Sequence edits to a nanobody against a helix-turn-helix domain-containing protein

The target was a helix-turn-helix domain-containing protein.

Target sequence: MSKEGAAGVSKTRTSFYRRLYLAHLIATGTDTVVAIMAATGMPRRTAQDTLSALAELDLLCEFEQTPGARHQQGHYRISDWGPINPAWVAAHIDQIRQTLGYP

Starting nanobody sequence: EVQLQASGGGLVQAGGSLRLSCAASGRTVDDYQNAWFRQAPGKEREFVTAITRGRRHPSYTDSVKGRFTISRDNAKNTVYLEMNSLKPEDTAVYYCATKEDRLLVISRIISEYDYWGQGTQVTVSS

The predicted pose of the binder on its target:
């Protein structure tokens, strides 16, 4: 069942692109829920649901202590991209961002 | 509420093997992220391994990769740590722990884990 998102883009494509974009943000330094929300405007729940969905792509994400941080504050890291080519994602990141409607 | 009971520690010669068990009561181990941490004398407790709920993607600290294996037995509601090729630097008190696993993201941070077993001592002699 195809679900359409903004401007005729299917829900399947939008969901897939969101997961790729989130993984890219994490890998390039936007690696906390608050930072992801600030960069994309997505609600907290959407950020958390997208994080949980990375495992469906065999993307491995870990939560670890931020170097030098007090109170054991943490950040996300992509520990294994699985079948996803991060160079392809980076090369197409503007197309992915525009498809999702993010700033 | 979850209660955890760790067991299986002991004295073993270098190169040997042990299997640790962490029996849970209350909710099933498959609903949680399950982890093992260890604390050597004079050191802080450190992450050893964890596995997300539903038996997906385990993670290991670098010093134990290829030697240790985390697993679950849902019928016995028990988490295991199989330790092979043991080294004297593996000597520590081993703790099992669980946390809610909403995100399917392994946490290596001690304060993220809500429930802890009492430790079991592993001593590896040279």

All structures and binding outcomes described here were computed rather than measured.

Trial 1. Y32L replaced a tyrosine in the binder's CDR1 that had no consistent contact with the target. The variant was predicted to bind better than the starting design, and the edit was carried forward. The leucine made no lasting contact either, so the contacts did not explain the gain.

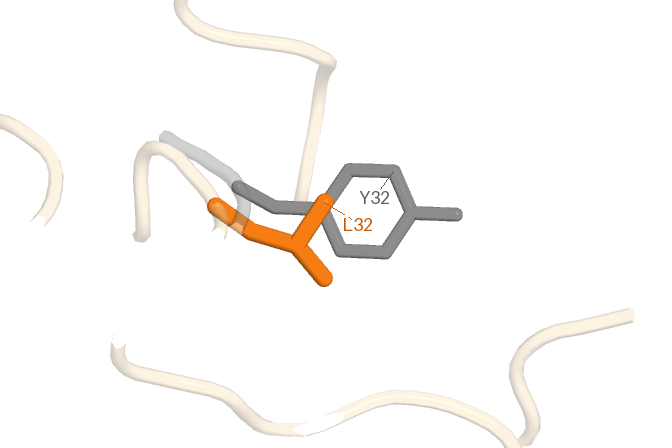
Binder edit Y32L, with the old side chain in gray and the new one in orange; target residues, blue in the close-ups, are too distant to be drawn here. Dashes in these pictures mark polar contacts in a single prediction; a bond that most other predictions lack is treated as absent in the text.

Trial 2. L103Y/S111K changed two CDR3 residues, of which L103 lay against target Q48 and S111 against target Q72. Predicted binding was far worse than for the best design so far, and both edits were dropped. Y103 hydrogen-bonded to target Q48 and touched target S52, while K111 stayed against Q72. Added bulk or charge may have outweighed the new hydrogen bond, but the two effects could not be separated.

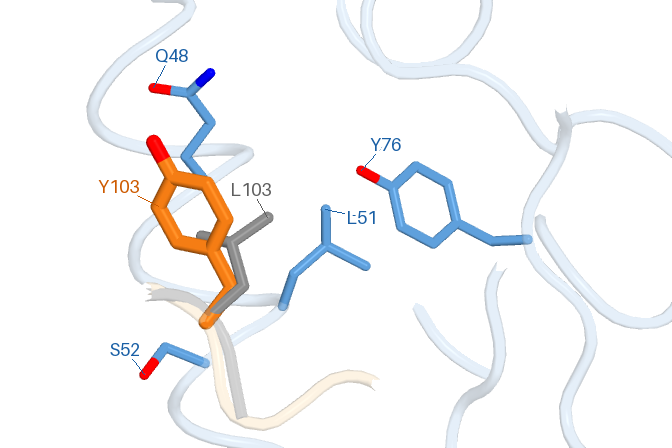
Binder edit L103Y with target Q48, L51, S52 and Y76.

Trial 3. S59G/L103F altered a CDR2 serine that hydrogen-bonded to target E62, along with the CDR3 leucine beside target Q48. This pair was predicted to bind far worse and was not kept. G59 only grazed target L60 and E62, and F103 remained on Q48, while binder I106 and R108 gained contact with target E62 and E64, respectively. Loss of the serine hydroxyl was a plausible cause, although the larger ring at position 103 may have contributed.

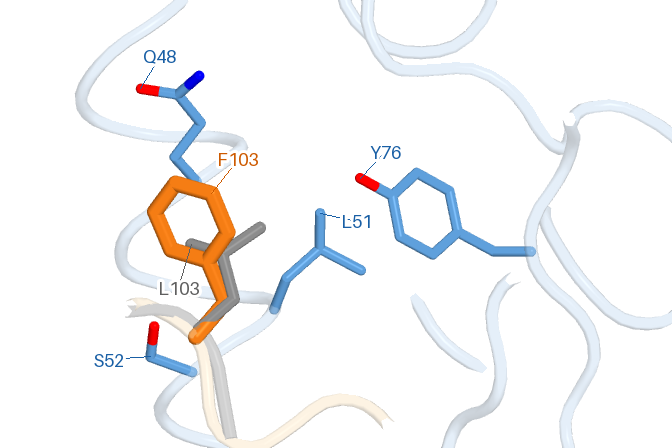
Binder edit L103F with target Q48, L51, S52 and Y76.

Trial 4. E112F put an aromatic ring in place of a CDR3 glutamate that rested on target F63. The variant was discarded, as it was predicted to bind far worse. F112 still touched F63, but contacts shifted elsewhere in the loop. Binder L104 gained packing and a backbone hydrogen bond with target S52, and binder I106 reached target L60. However, I106 lost its backbone hydrogen bond with target C61, and binder V105 lost contact with target E62 and F63. The ring probably disturbed the alignment of CDR3 along this target strand.

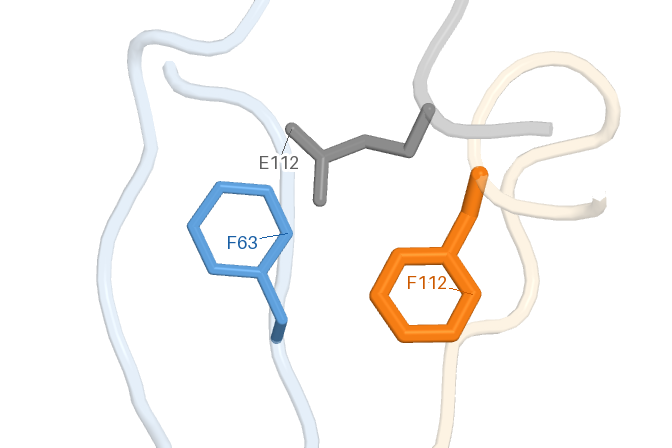
Binder edit E112F with target F63.

Trial 5. S107N enlarged a CDR3 residue that made only marginal contact with target F63. The resulting design was predicted to bind better and became the best design so far, carrying Y32L/S107N. N107 packed against F63, and new contacts formed between binder R55 and target A55, binder I106 and target E62, and binder R108 and target E64. Binder E112 lost its contact with F63. The longer side chain may have seated the loop more closely against the strand.

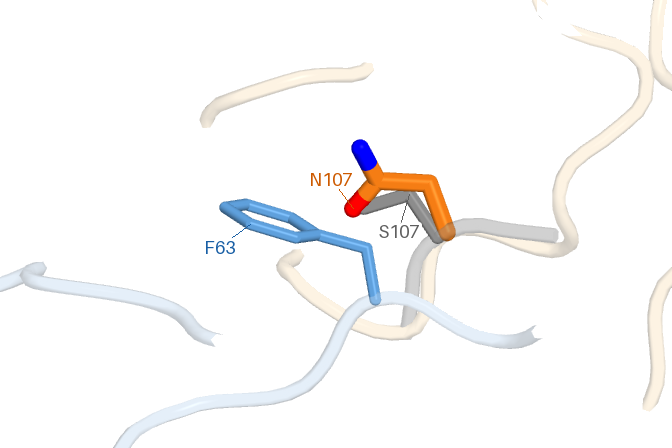
Binder edit S107N with target F63.

Trial 6. S59D/R108P changed two binder residues that engaged target E62, S59 through a hydrogen bond and R108 through a salt bridge. R108, in CDR3, also formed a backbone hydrogen bond with target F63, touched target E64 and lay near the like charge of target R77. The pair was predicted to bind far worse and was set aside. The complex could not be modelled reliably. Either edit could have been responsible, since aspartate would face another negative charge and proline has neither a positive charge nor a backbone NH.

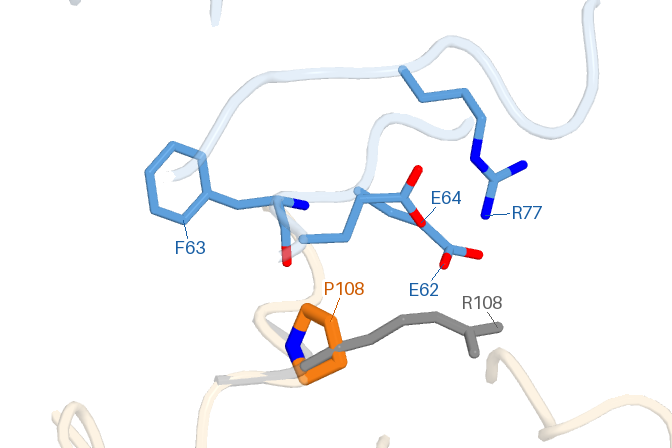
Binder edit R108P, overlaid on the earlier design's pose, with target E62, F63, E64 and R77.

Trial 7. S111G removed a CDR3 side chain that by then only brushed target Q72. Predicted binding was essentially unchanged, and the serine was retained. Glycine made similarly faint contact with Q72, suggesting that the hydroxyl contributed little here.

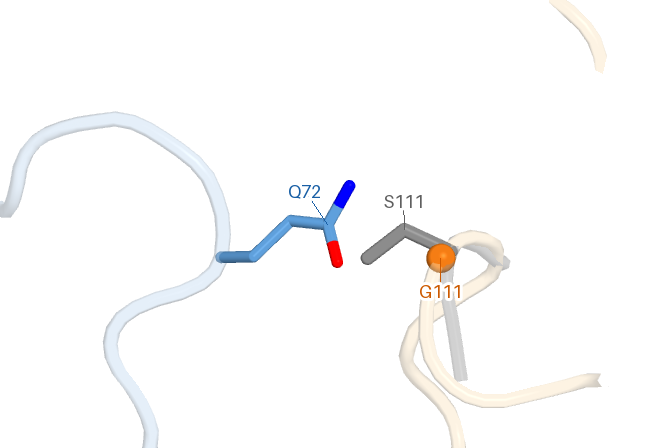
Binder edit S111G with target Q72.

Trial 8. N107G removed the CDR3 side chain that lay against target F63. The variant was predicted to bind far worse, so N107 stayed. No dependable binding arrangement emerged. Glycine probably gave up the packing on F63 and may also have made the loop too flexible where it paired with the target backbone.

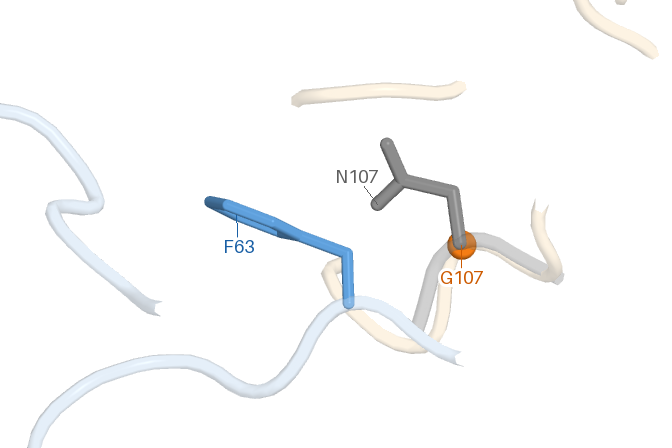
Binder edit N107G with target F63.

Trial 9. T28S trimmed a CDR1 residue that had no persistent target contact. The variant was predicted to bind about as well as the best design so far and was not adopted. S28 likewise stayed off the target. Binder R55 no longer packed against target A55, apparently at little cost.

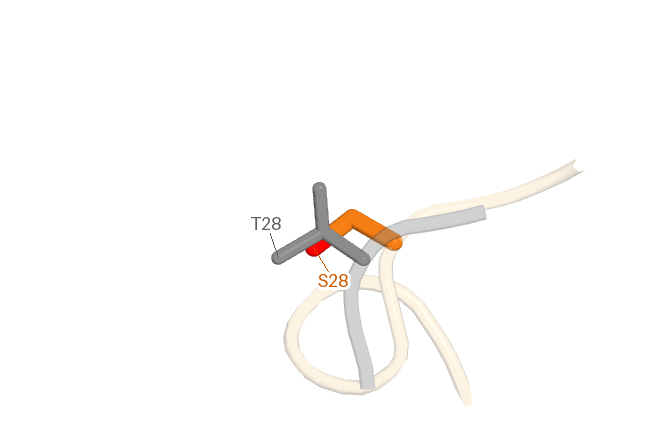
Binder edit T28S, with no target residue near enough to be drawn.

Trial 10. R108K exchanged the CDR3 arginine that formed a salt bridge with target E62, bonded to the backbone of target F63 and touched target E64. The prediction showed no appreciable change in binding, and arginine was kept. K108 preserved these interactions and added a salt bridge with E64, while remaining close to target R77. Either long, positively charged side chain appeared to suit this acidic stretch of the strand.

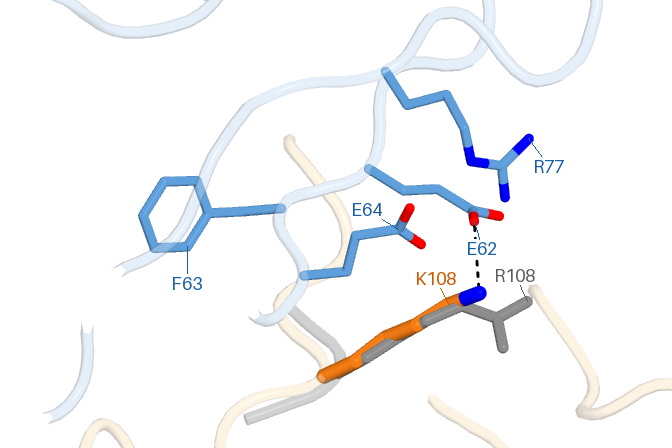
Binder edit R108K with target E62, F63, E64 and R77.

Trial 11. S59K placed a lysine at the CDR2 position that hydrogen-bonded to target E62. Binding was predicted to be far worse, and the edit was rejected. The variant could not be placed on the target with confidence. Although its charge complemented E62, lysine was probably too long for a site that accommodated serine.

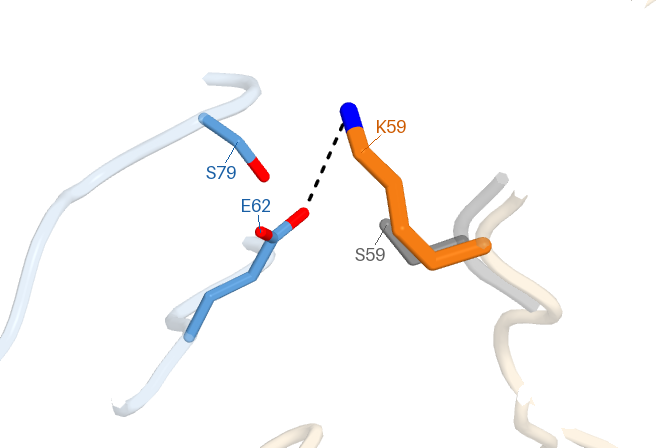
Binder edit S59K with target E62 and S79.

Trial 12. I106L changed a CDR3 residue that lay against target E62 and formed backbone hydrogen bonds with target C61 and F63. The leucine variant was predicted to bind worse and was not carried forward. All of those contacts persisted, so they did not account for the loss. One possibility is that the β-branched isoleucine better supported the extended backbone needed for strand pairing.

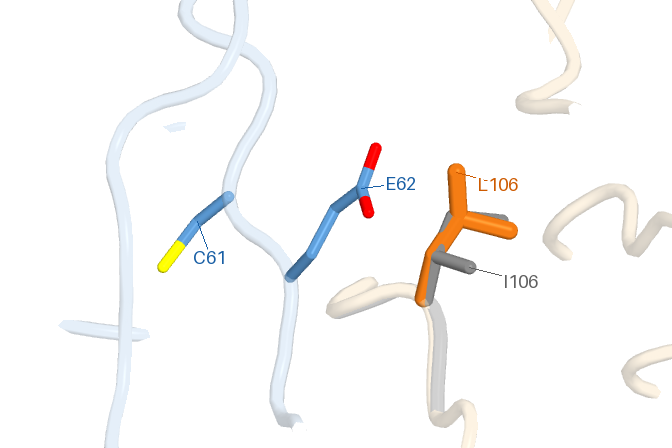
Binder edit I106L with target C61 and E62.

Trial 13. S59T added a methyl group to the binder serine that hydrogen-bonded to target E62. Predicted binding was worse, leaving the best design so far unchanged. T59 kept the hydrogen bond and also pressed against E62, while binder R55 lost its packing on target A55. Even this small addition may have crowded the site and shifted CDR2.

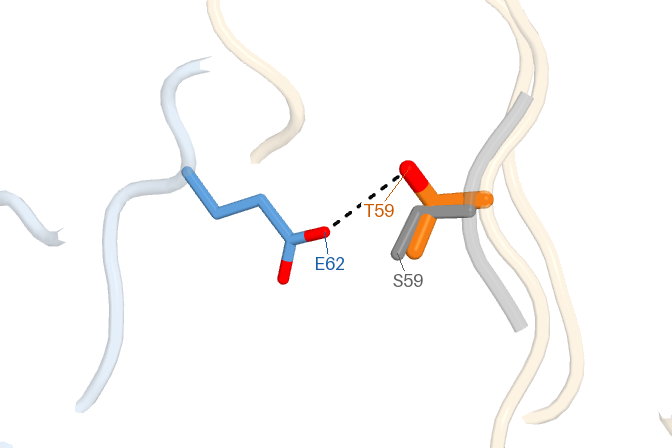
Binder edit S59T with target E62.

Trial 14. S59L replaced the same hydrogen-bond partner of target E62 with a hydrophobic residue. This variant was predicted to bind far worse, and serine again stayed. L59 touched E62 without a hydrogen bond. Binder H57 gained contact with target D58, but binder R55 and R108 lost their packing on target A55 and E64, respectively. A bulky nonpolar group was probably a poor neighbor for the E62 carboxylate.

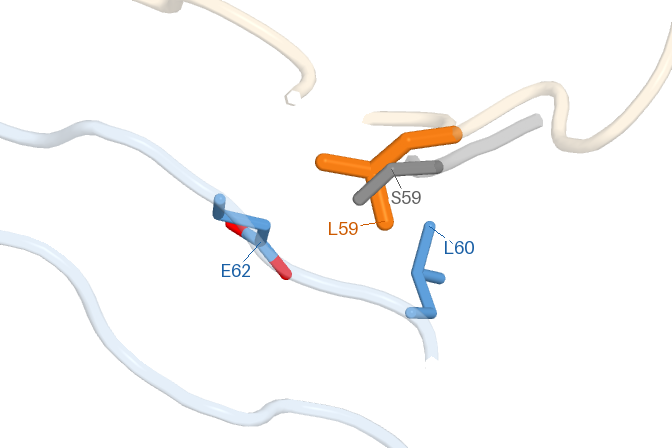
Binder edit S59L with target L60 and E62.

Trial 15. L103Y/L104F made two adjacent CDR3 residues aromatic. L103 had contacted target Q48 and Y76, and L104 had contacted target A55. Together the edits gave worse predicted binding, and neither was kept. Y103 touched target Q48 and S52 but no longer Y76, while F104 remained on A55. One or both rings may have fitted the target helix less well than leucine.

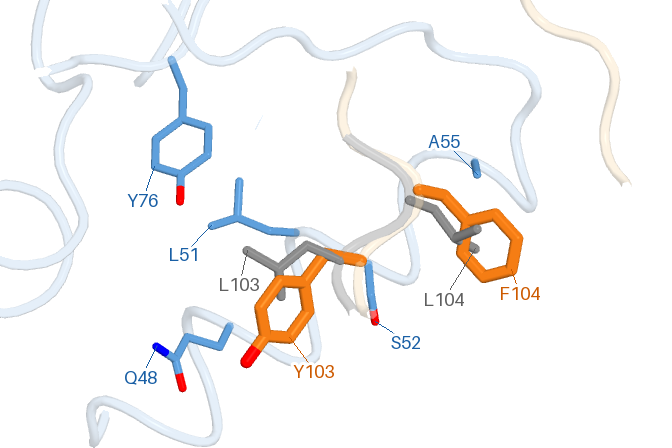
Binder edits L103Y/L104F with target Q48, L51, S52, A55 and Y76.

Trial 16. R55D reversed the charge of a CDR2 residue that rested on target A55 and hydrogen-bonded to its backbone. The variant was predicted to bind about equally well, and R55 was retained. D55 had no sustained contact with the target, which implied that the arginine's interactions were dispensable.

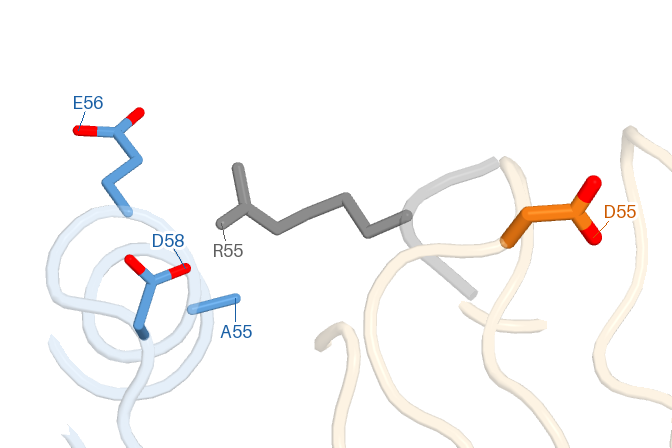
Binder edit R55D with target A55, E56 and D58.

Trial 17. L104F, this time alone, replaced the CDR3 leucine that sat against target A55. It made little difference to predicted binding and was not adopted. F104 only skimmed target S52, A55 and C61. Because phenylalanine was tolerated here, the loss in trial 15 probably arose from L103Y or from the two rings in combination.

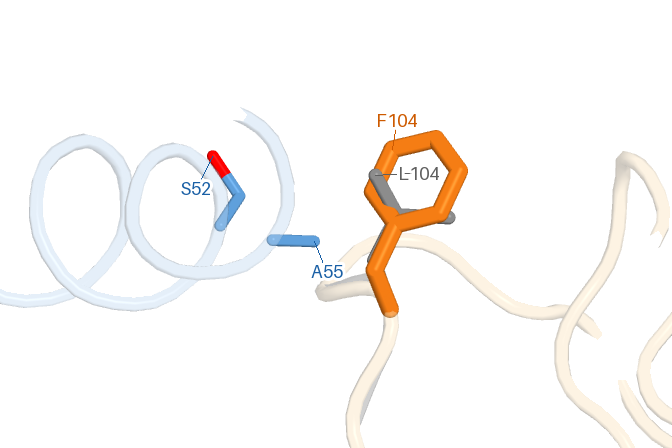
Binder edit L104F with target S52 and A55.

Trial 18. T52L/R56S changed two CDR2 residues, neither of which was in regular contact with the target. The variant was predicted to bind better, and both edits were carried forward. L52 packed against target L60, whereas S56 remained off the target. Binder I106 also reached L60, and binder H57 gained packing and a hydrogen bond with target D80. A small hydrophobic cluster around L60 and the new polar contact may explain the gain, but neither edit was tested alone.

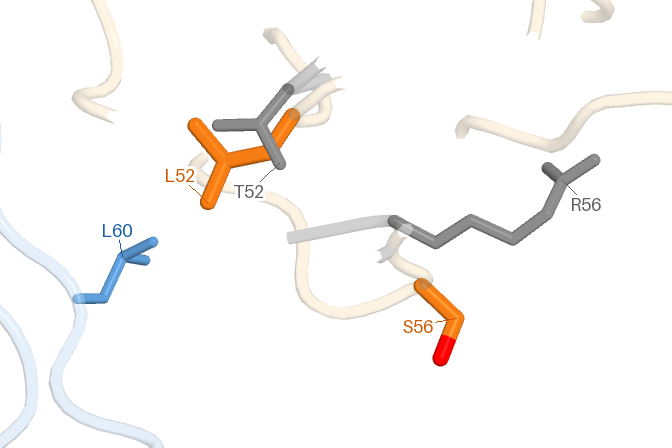
Binder edits T52L/R56S with target L60.

Trial 19. S59A/I106L altered the CDR2 serine bonded to target E62 and the CDR3 isoleucine that touched target L60 and E62 and paired with the backbone of target C61 and F63. Relative to the best design so far, the pair was predicted to bind far worse and was dropped. A59 made only slight contact with L60 and E62, while L106 kept the isoleucine's contacts. Binder N107 lost its packing on F63, and binder R108 lost both its backbone bond to F63 and its contact with target E64, although binder I109 gained contact with target Q65. I106L alone had cost less in an earlier design, suggesting that removal of the serine hydroxyl added to the loss.

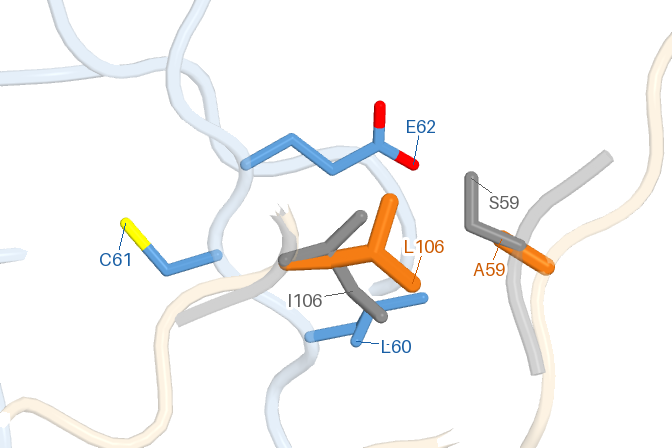
Binder edits S59A/I106L with target L60, C61 and E62.

The best design overall came from trial 18 and carried Y32L/T52L/R56S/S107N. It was predicted to bind far better than the starting design, and its interface was modelled with confidence.

Final nanobody sequence: EVQLQASGGGLVQAGGSLRLSCAASGRTVDDLQNAWFRQAPGKEREFVTAILRGRSHPSYTDSVKGRFTISRDNAKNTVYLEMNSLKPEDTAVYYCATKEDRLLVINRIISEYDYWGQGTQVTVSS

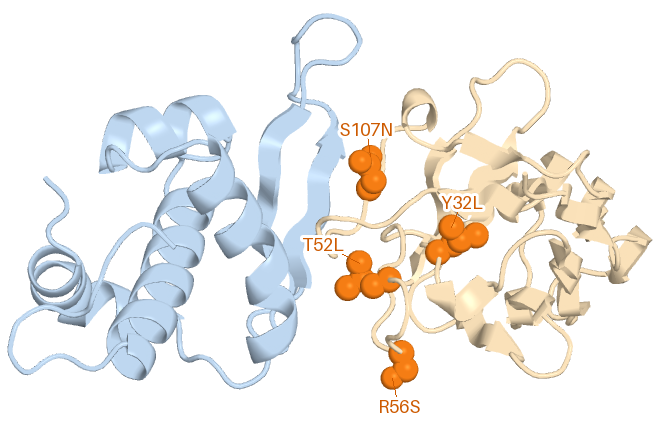
The whole final complex, with the target in pale blue, the binder in pale orange and the side chains that differ from the start as orange spheres.

The predictions favored a binder whose CDR3 ran along the target strand from L60 to E64, with binder V105 and I109 supplying packing and binder I106 and R108 supplying backbone hydrogen bonds. Within this loop, they preferred isoleucine to leucine at 106 and asparagine to serine or glycine at 107, against target F63. Either arginine or lysine served at 108, beside target E62 and E64. In CDR2, position 59 was best filled by a small hydrogen-bond donor to target E62, as every variant that replaced the serine was predicted to bind worse. L52 against target L60 was favored together with S56, and L32 in CDR1 was favored without any evident contact.

Binder positions 28, 55, 104 and 111 each tolerated the single edit tried there. The predictions argued against enlarging binder S59 or removing its hydroxyl, against glycine at 107 and against phenylalanine at 112. Aromatic residues at 103 and proline at 108 also appeared unfavorable, although they were tested only alongside other edits.